A binder for this ArsR/SmtB family transcription factor from Desulfovibrionaceae faces a surface of mixed chemistry. Aromatic and aliphatic side chains lie among charged groups and exposed backbone, so covering the nonpolar patches risks stripping water from polar atoms that then need other partners. All structures and outcomes described here are computed, not measured.

The target sequence is: MSAALDYFKALSDDTRMRLMHVLNRHELNVNELVSILEMGQSRVSRHLKILTGAGLLVSRRDGLWVFYAAPAEGEGRDFLDAVAPFIAEDMTLQGDMAMAEKIIEERALKTRQFFNAIAEDWDELNREVLGGFDLAGAVADAMPAATSGGPDGTPGCRVAVDLG

The starting design is a minibinder of 79 residues: SMYEELYRKALEAGLSEEEAERFMRVFERKLRRFMRELREHPEKYLYGNTTIETMVEMYFKAFGMLLELYGEAMRRANQ

A model of the two together, with the target as the first chain:
Amino acid sequence: MSAALDYFKALSDDTRMRLMHVLNRHELNVNELVSILEMGQSRVSRHLKILTGAGLLVSRRDGLWVFYAAPAEGEGRDFLDAVAPFIAEDMTLQGDMAMAEKIIEERALKTRQFFNAIAEDWDELNREVLGGFDLAGAVADAMPAATSGGPDGTPGCRVAVDLG
Amino acid sequence: SMYEELYRKALEAGLSEEEAERFMRVFERKLRRFMRELREHPEKYLYGNTTIETMVEMYFKAFGMLLELYGEAMRRANQ
């Protein structure tokens, strides 16, 4: 029995087709997917586990968040590319994608606002308690690649936004 | 608790007990101001199904990262 059977079984569900549609293009966490699909968190999490177990999603942990996306390469990626022409984008899938794109824009904006507030507080704490060490240098040393526009926009949680 | 975890990170980063206590006092003042901002202007920070609790956890984690950066900088200065 081939991996292809496992892929087809994993996609034989309306909810999992909706999840794969948005996750084939965007990296999203469970709370965002709950908002997009308008389903309960436990249902969404169960479907994500099925897709991940089949090899059609990957996840990464970023602090408190687990983000999901389609694999960038490998057999699962090849399968998703091969079936894409057969999936007609109906009104539901179009709506899901529009909502995902809206949420991602909001995430980027709110994340920047959060890290702007953090940057002020970090600078003050550095000056008052940490002796004013070279925070900007430490940030640069820690994230030479992450400032190149990561999709989730949470550089302060993994790497600080430039403070100076 | 998240407070105890952050204090422990301050000590691990090389702060004395006195310095870690100062860090926590300043941190707590800033956290209270941030929480007030979240209550009064949730639209600036919250999106989708994010919650105030999630943003508070993120705030704690951000300052844990600050301490990690400090600790790394001090270790490199000692080498």

Helices 2 and 3 of the binder lie against the target stretch from F114 to F133, while the loop between them reaches target N31, E32 and K110. Each round edits the baseline, meaning the best design so far, and is compared with it.

The first round makes Y70→H in helix 3, and the design ranks about level with the baseline. Tyrosine rests against target L130 and F133; histidine keeps these neighbors and adds target W122. A smaller, more polar ring appears adequate here but offers no predicted advantage, so Y70 stays.

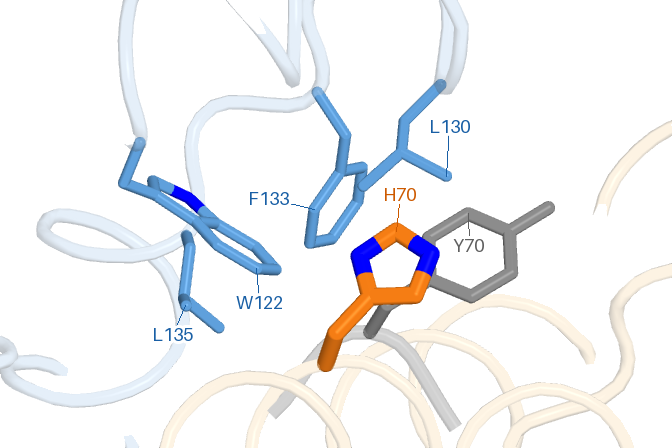
Y70→H, with the old side chain in gray, the new one in orange, and target W122, L130, F133 and L135 in blue. The close-ups each come from a single predicted structure, whose polar contacts are dashed; the discussion ignores those that don't recur across predictions.

With L15→Y, in the loop before helix 2, the rank is essentially unchanged. Leucine touches target L130, and the larger tyrosine extends to V129 as well. Elsewhere, binder V26 and L67 gain contacts while binder A73 leaves target F133. The packing seems to be redistributed without net benefit, and the edit is dropped.

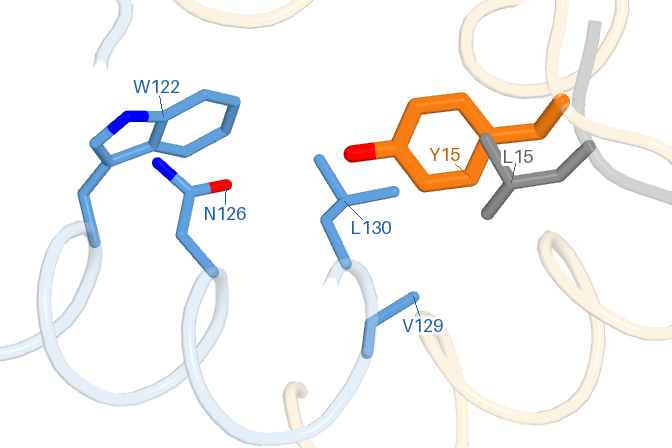
L15→Y beside target W122, N126, V129 and L130.

The edit K30→W in helix 2 is expected to give a weaker binder. Lysine lies against target D121 and E124 and forms a salt bridge with the latter. Tryptophan touches the same residues and adds target L125, but carries no charge. The extra nonpolar contact probably cannot repay the loss of a positive group beside these carboxylates.

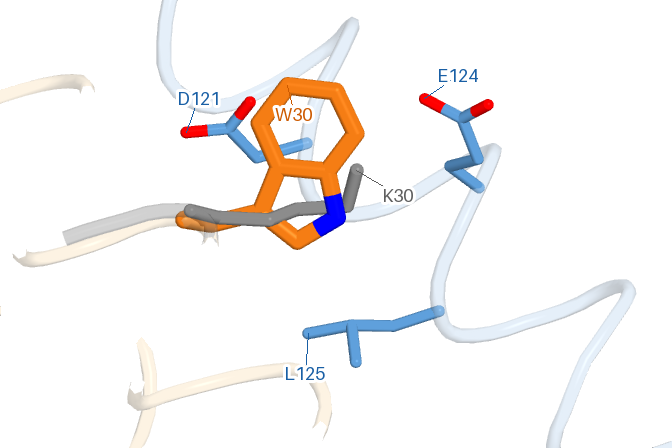
K30→W facing target D121, E124 and L125.

In helix 3, Y59→T also ranks lower. Tyrosine suits the mixed surface here, laying its ring on target I118 and hydrogen bonding to target D121. Threonine loses these interactions and only grazes target F114. It too has a hydroxyl, but its side chain is presumably too short to deliver that group to the same place.

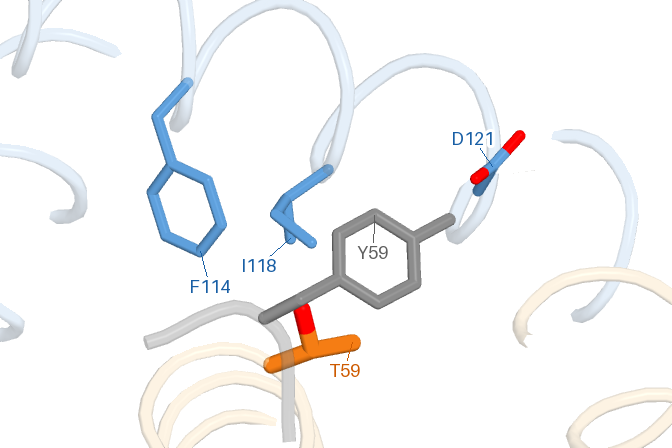
Y59→T with target F114, I118 and D121.

Pairing L46→F in the connecting loop with R76→S in helix 3 makes no appreciable difference to the rank. Binder L46 scarcely meets target K110, whereas F46 makes a backbone hydrogen bond to it, an interaction that does not use the ring. Serine gives up the arginine's salt bridge to target D141, and binder T50 loses target W65. The effects may be small or may cancel, and neither edit is kept.

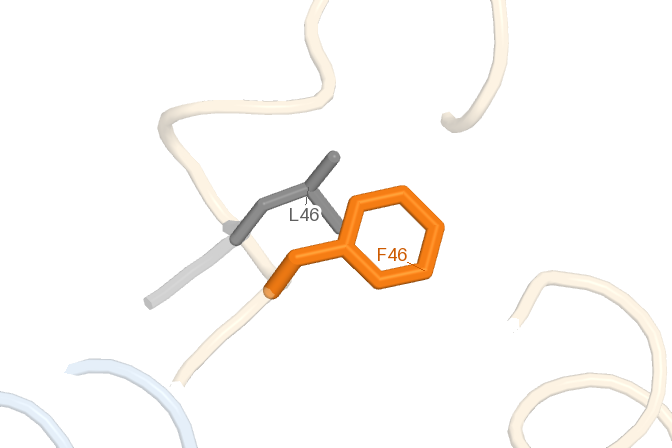
L46→F, with no target residue near enough to be drawn.

Shortening a helix 3 side chain through L69→V leaves predicted binding much as it was. Leucine contacts target W122 and A138, while valine meets target L135 instead. Binder N49 also gains a hydrogen bond to target N31 and contact with target W65. This nonpolar region seems to accept either aliphatic residue, and the baseline retains leucine.

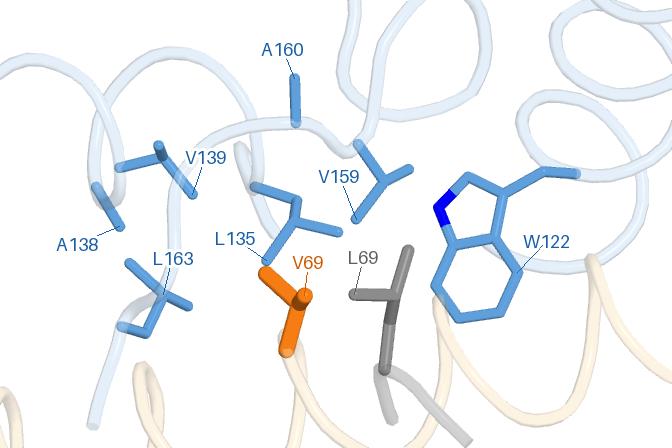
L69→V among target residues including W122, L135, A138 and V139.

The next round combines M58→F and R76→Y, both in helix 3, and ranks alongside the baseline. Phenylalanine preserves the methionine's contact with target F114 and spreads onto L64 and W65. Tyrosine trades the salt bridge with target D141 for packing against target A142. Broader aromatic contact thus brings no net predicted gain in this pair, which is set aside.

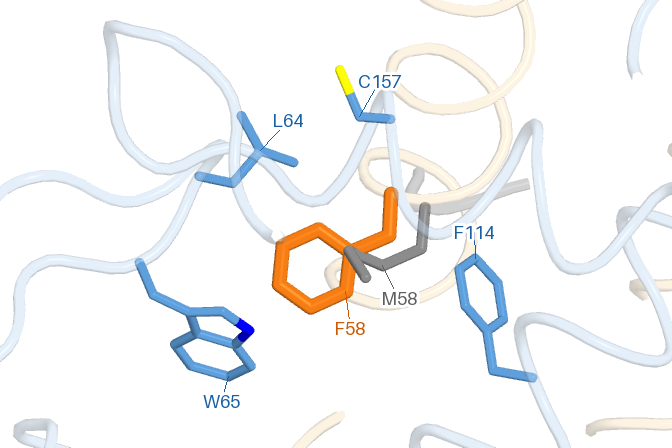
M58→F near target L64, W65, F114 and C157.

After M65→Y in helix 3, the design ranks neither clearly higher nor lower. Methionine sits against target W122 and V159, whereas tyrosine lies against target G156 and C157. The ring appears to exchange one patch for another of similar worth, so methionine remains.

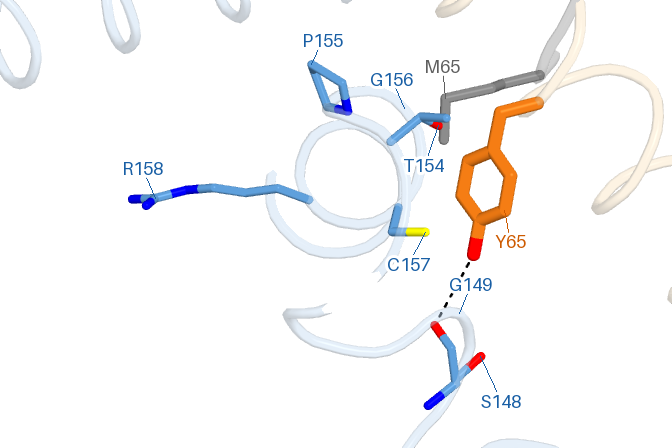
M65→Y beside target residues including P155, G156, C157 and R158.

Removing a methyl group from helix 3 with A62→G has little effect on the rank. Alanine touches target I118 and makes a backbone hydrogen bond to target W122, while glycine only brushes I118. Binder Y59 and L69 pick up contacts with target F114 and V139, respectively, which may compensate. The edit is not adopted.

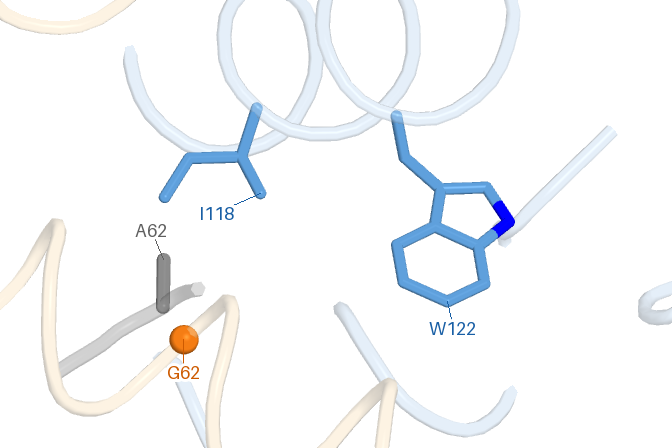
A62→G opposite target I118 and W122.

The helix 2 edit F34→L is expected to bind about as well as the baseline. Phenylalanine and leucine each lean on target F114, suggesting that this contact does not require an aromatic pair. The starting design continues as the baseline.

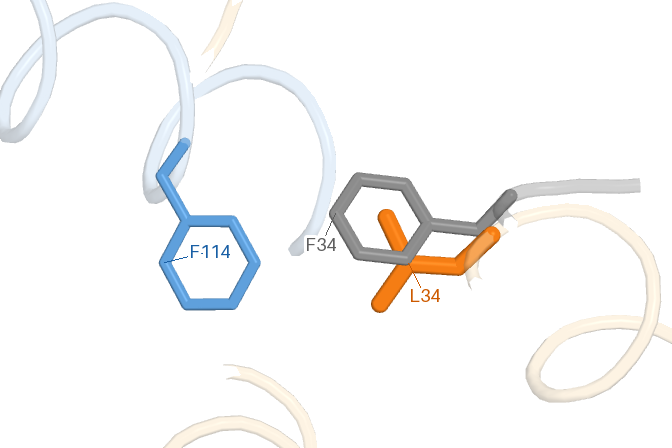
F34→L next to target F114.

Made together near the start of helix 3, T54→Q and M55→W yield a design that ranks higher. Threonine simply touches target W65. Glutamine lies against target L64 and W65, hydrogen bonds to target N31 and to the backbone of L64, and has a backbone hydrogen bond with W65. Tryptophan keeps the methionine's contact with target F114 and spans across to target W65.

The neighboring binder loop also engages further: Y47 gains a hydrogen bond to target E32 and contact with target I103, and N49 gains a backbone hydrogen bond to target N31. A longer amide serving polar groups beside a broad ring joining aromatic surfaces is a plausible explanation, although this round cannot divide the credit. Both edits enter the baseline.

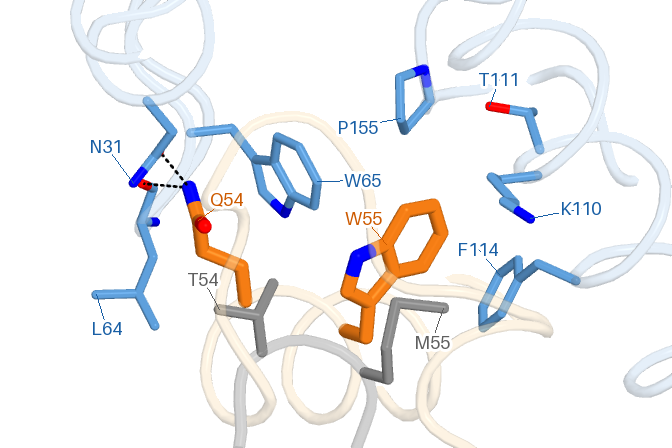
T54→Q and M55→W with target residues including N31, L64, W65 and F114.

Combining the loop edit Y47→S with the reversion Q54→T is expected to produce a far weaker binder. Tyrosine hydrogen bonds to target E32 and nestles among target I103, E106, R107 and K110, whereas serine hardly reaches K110. Threonine loses the glutamine's hydrogen bonds and retains only a glancing contact with target L64. Binder R22, V26 and K30 lose contacts too, hinting at a wider shift across the interface. The cost of each edit is not separable, and both are rejected.

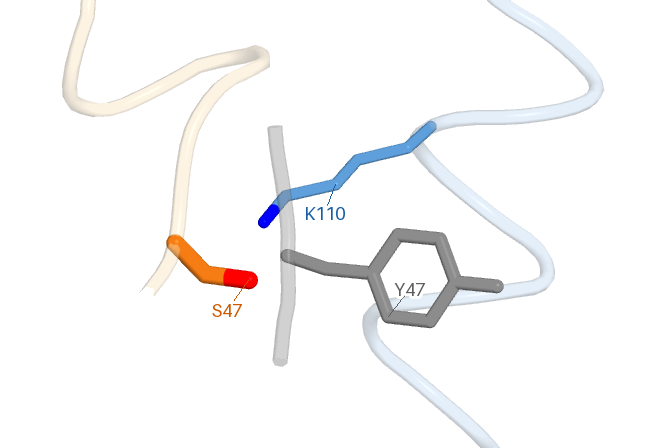
Y47→S near target K110, with the old binder laid onto the new pose.

With E19→L in helix 2, the design is expected to be a stronger binder. Glutamate makes only marginal contact with target V129, while leucine settles against it, and binder R22 ceases to pack there. A hydrocarbon is likely a better neighbor for valine than a carboxylate, which is costly to take out of water. The edit is carried forward with Q54 and W55.

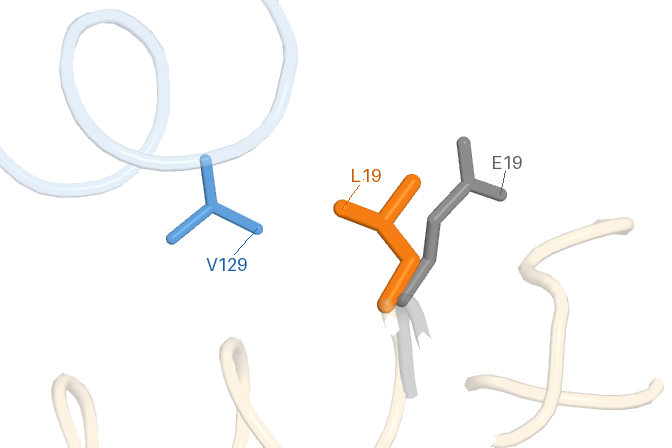
E19→L alongside target V129.

Truncation by K61→A in helix 3 ranks far lower than this new baseline. Lysine lies along target D62, forming a salt bridge with its side chain and a hydrogen bond with its backbone. Alanine has no persistent target contact, and binder Q54 also loses its hydrogen bonds to target L64 and W65. The size of the penalty suggests that lysine helps hold the adjacent polar network in register, and K61 is retained.

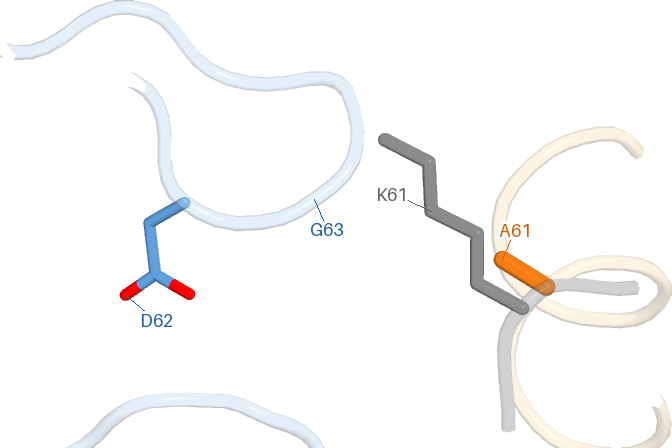
K61→A with target D62 and G63.

Back in helix 2, K30→G lowers the rank. In the current baseline, lysine forms salt bridges with target E124 and E128 and rests against D121 and L125. Glycine barely reaches D121, and a new salt bridge from binder R29 to target E124 does not make up the difference. Glycine may also loosen the helix, but lost charge is the explanation that fits both this edit and the earlier tryptophan.

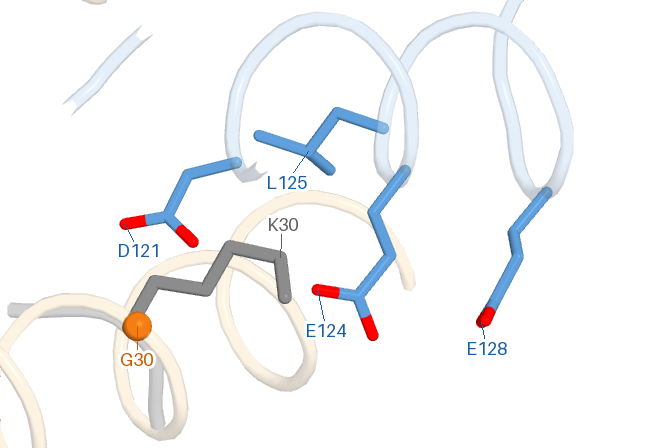
K30→G facing target D121, E124, L125 and E128.

A much weaker binder is expected from E57→H in helix 3. Glutamate contacts target G63 and L64 and hydrogen bonds to the L64 backbone; histidine keeps only the packing against L64. Binder Q54 again loses its hydrogen bonds to target L64 and W65, although binder W55 gains contact with target K110. The ring probably cannot reproduce the carboxylate's geometry as an acceptor, and glutamate stays.

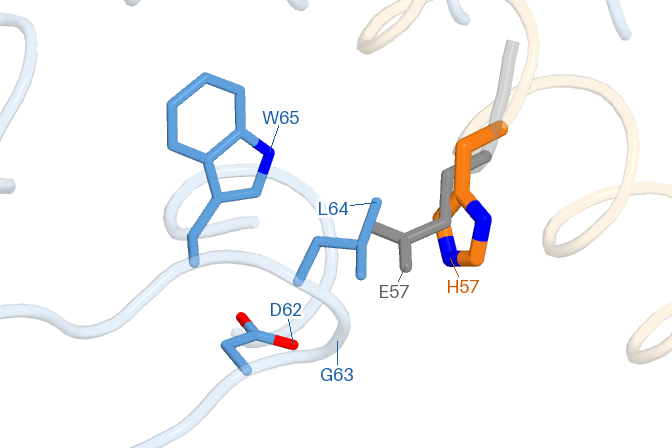
E57→H beside target D62, G63, L64 and W65.

The helix 3 pair W55→I and Y59→Q ranks far below the baseline. Isoleucine makes no lasting target contact where tryptophan spans target W65 and F114. Glutamine still touches F114 but lacks the tyrosine's contact with target I118 and hydrogen bond to target D121, the same losses seen with threonine. Both edits may contribute, in unknown proportion, and neither is kept.

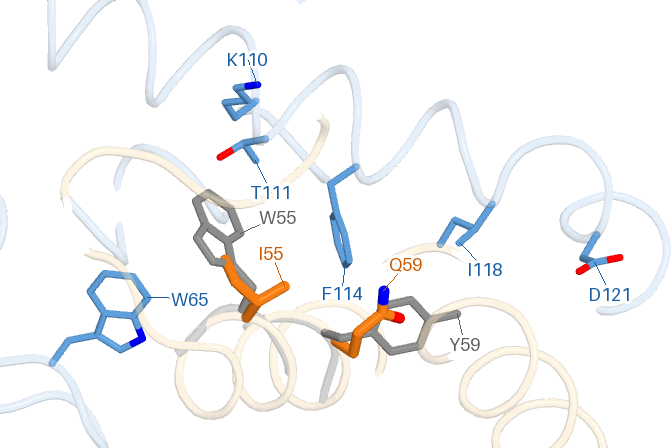
W55→I and Y59→Q with target residues including W65, F114, I118 and D121.

The best design overall carries E19→L, T54→Q and M55→W. It ranks far higher than the starting design, and its interface is predicted with confidence.

Its sequence is: SMYEELYRKALEAGLSEELAERFMRVFERKLRRFMRELREHPEKYLYGNTTIEQWVEMYFKAFGMLLELYGEAMRRANQ

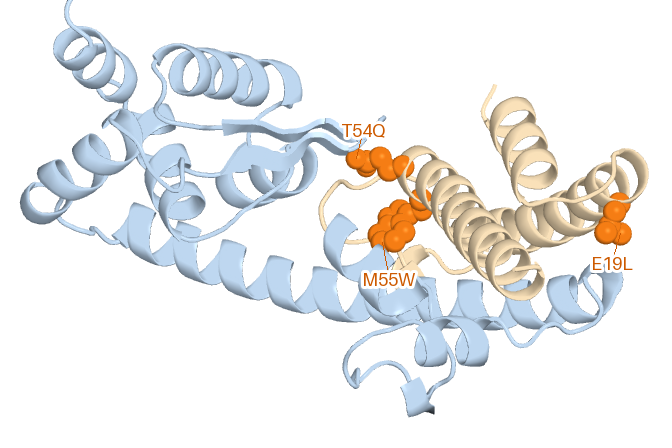
The whole final complex, with the target in pale blue, the binder in pale orange, and side chains that differ from the start as orange spheres.

Against this target, the predictions favor precise polar pairing along target D62 to W65, supplied by an amide at binder position 54, a carboxylate at 57 and a lysine at 61. They also favor large aromatic side chains nearby: binder W55 across target W65 and F114, Y59 between target I118 and D121, and Y47 against target E32 and the I103 to K110 stretch. The evidence for positions 47, 54 and 55 comes only from paired edits. On helix 2, the preference is for leucine at 19, against target V129, and a positive side chain at 30, facing target E124 and E128.

Binder positions 15, 34, 46, 58, 62, 65, 69, 70 and 76 tolerate the edits tried without a predicted gain, so added contact alone is a poor guide. What the predictions argue against is removing the charge at 30 or 61, replacing the carboxylate at 57 with histidine, and shrinking the side chains at 47, 54, 55 and 59 until they no longer reach their partners.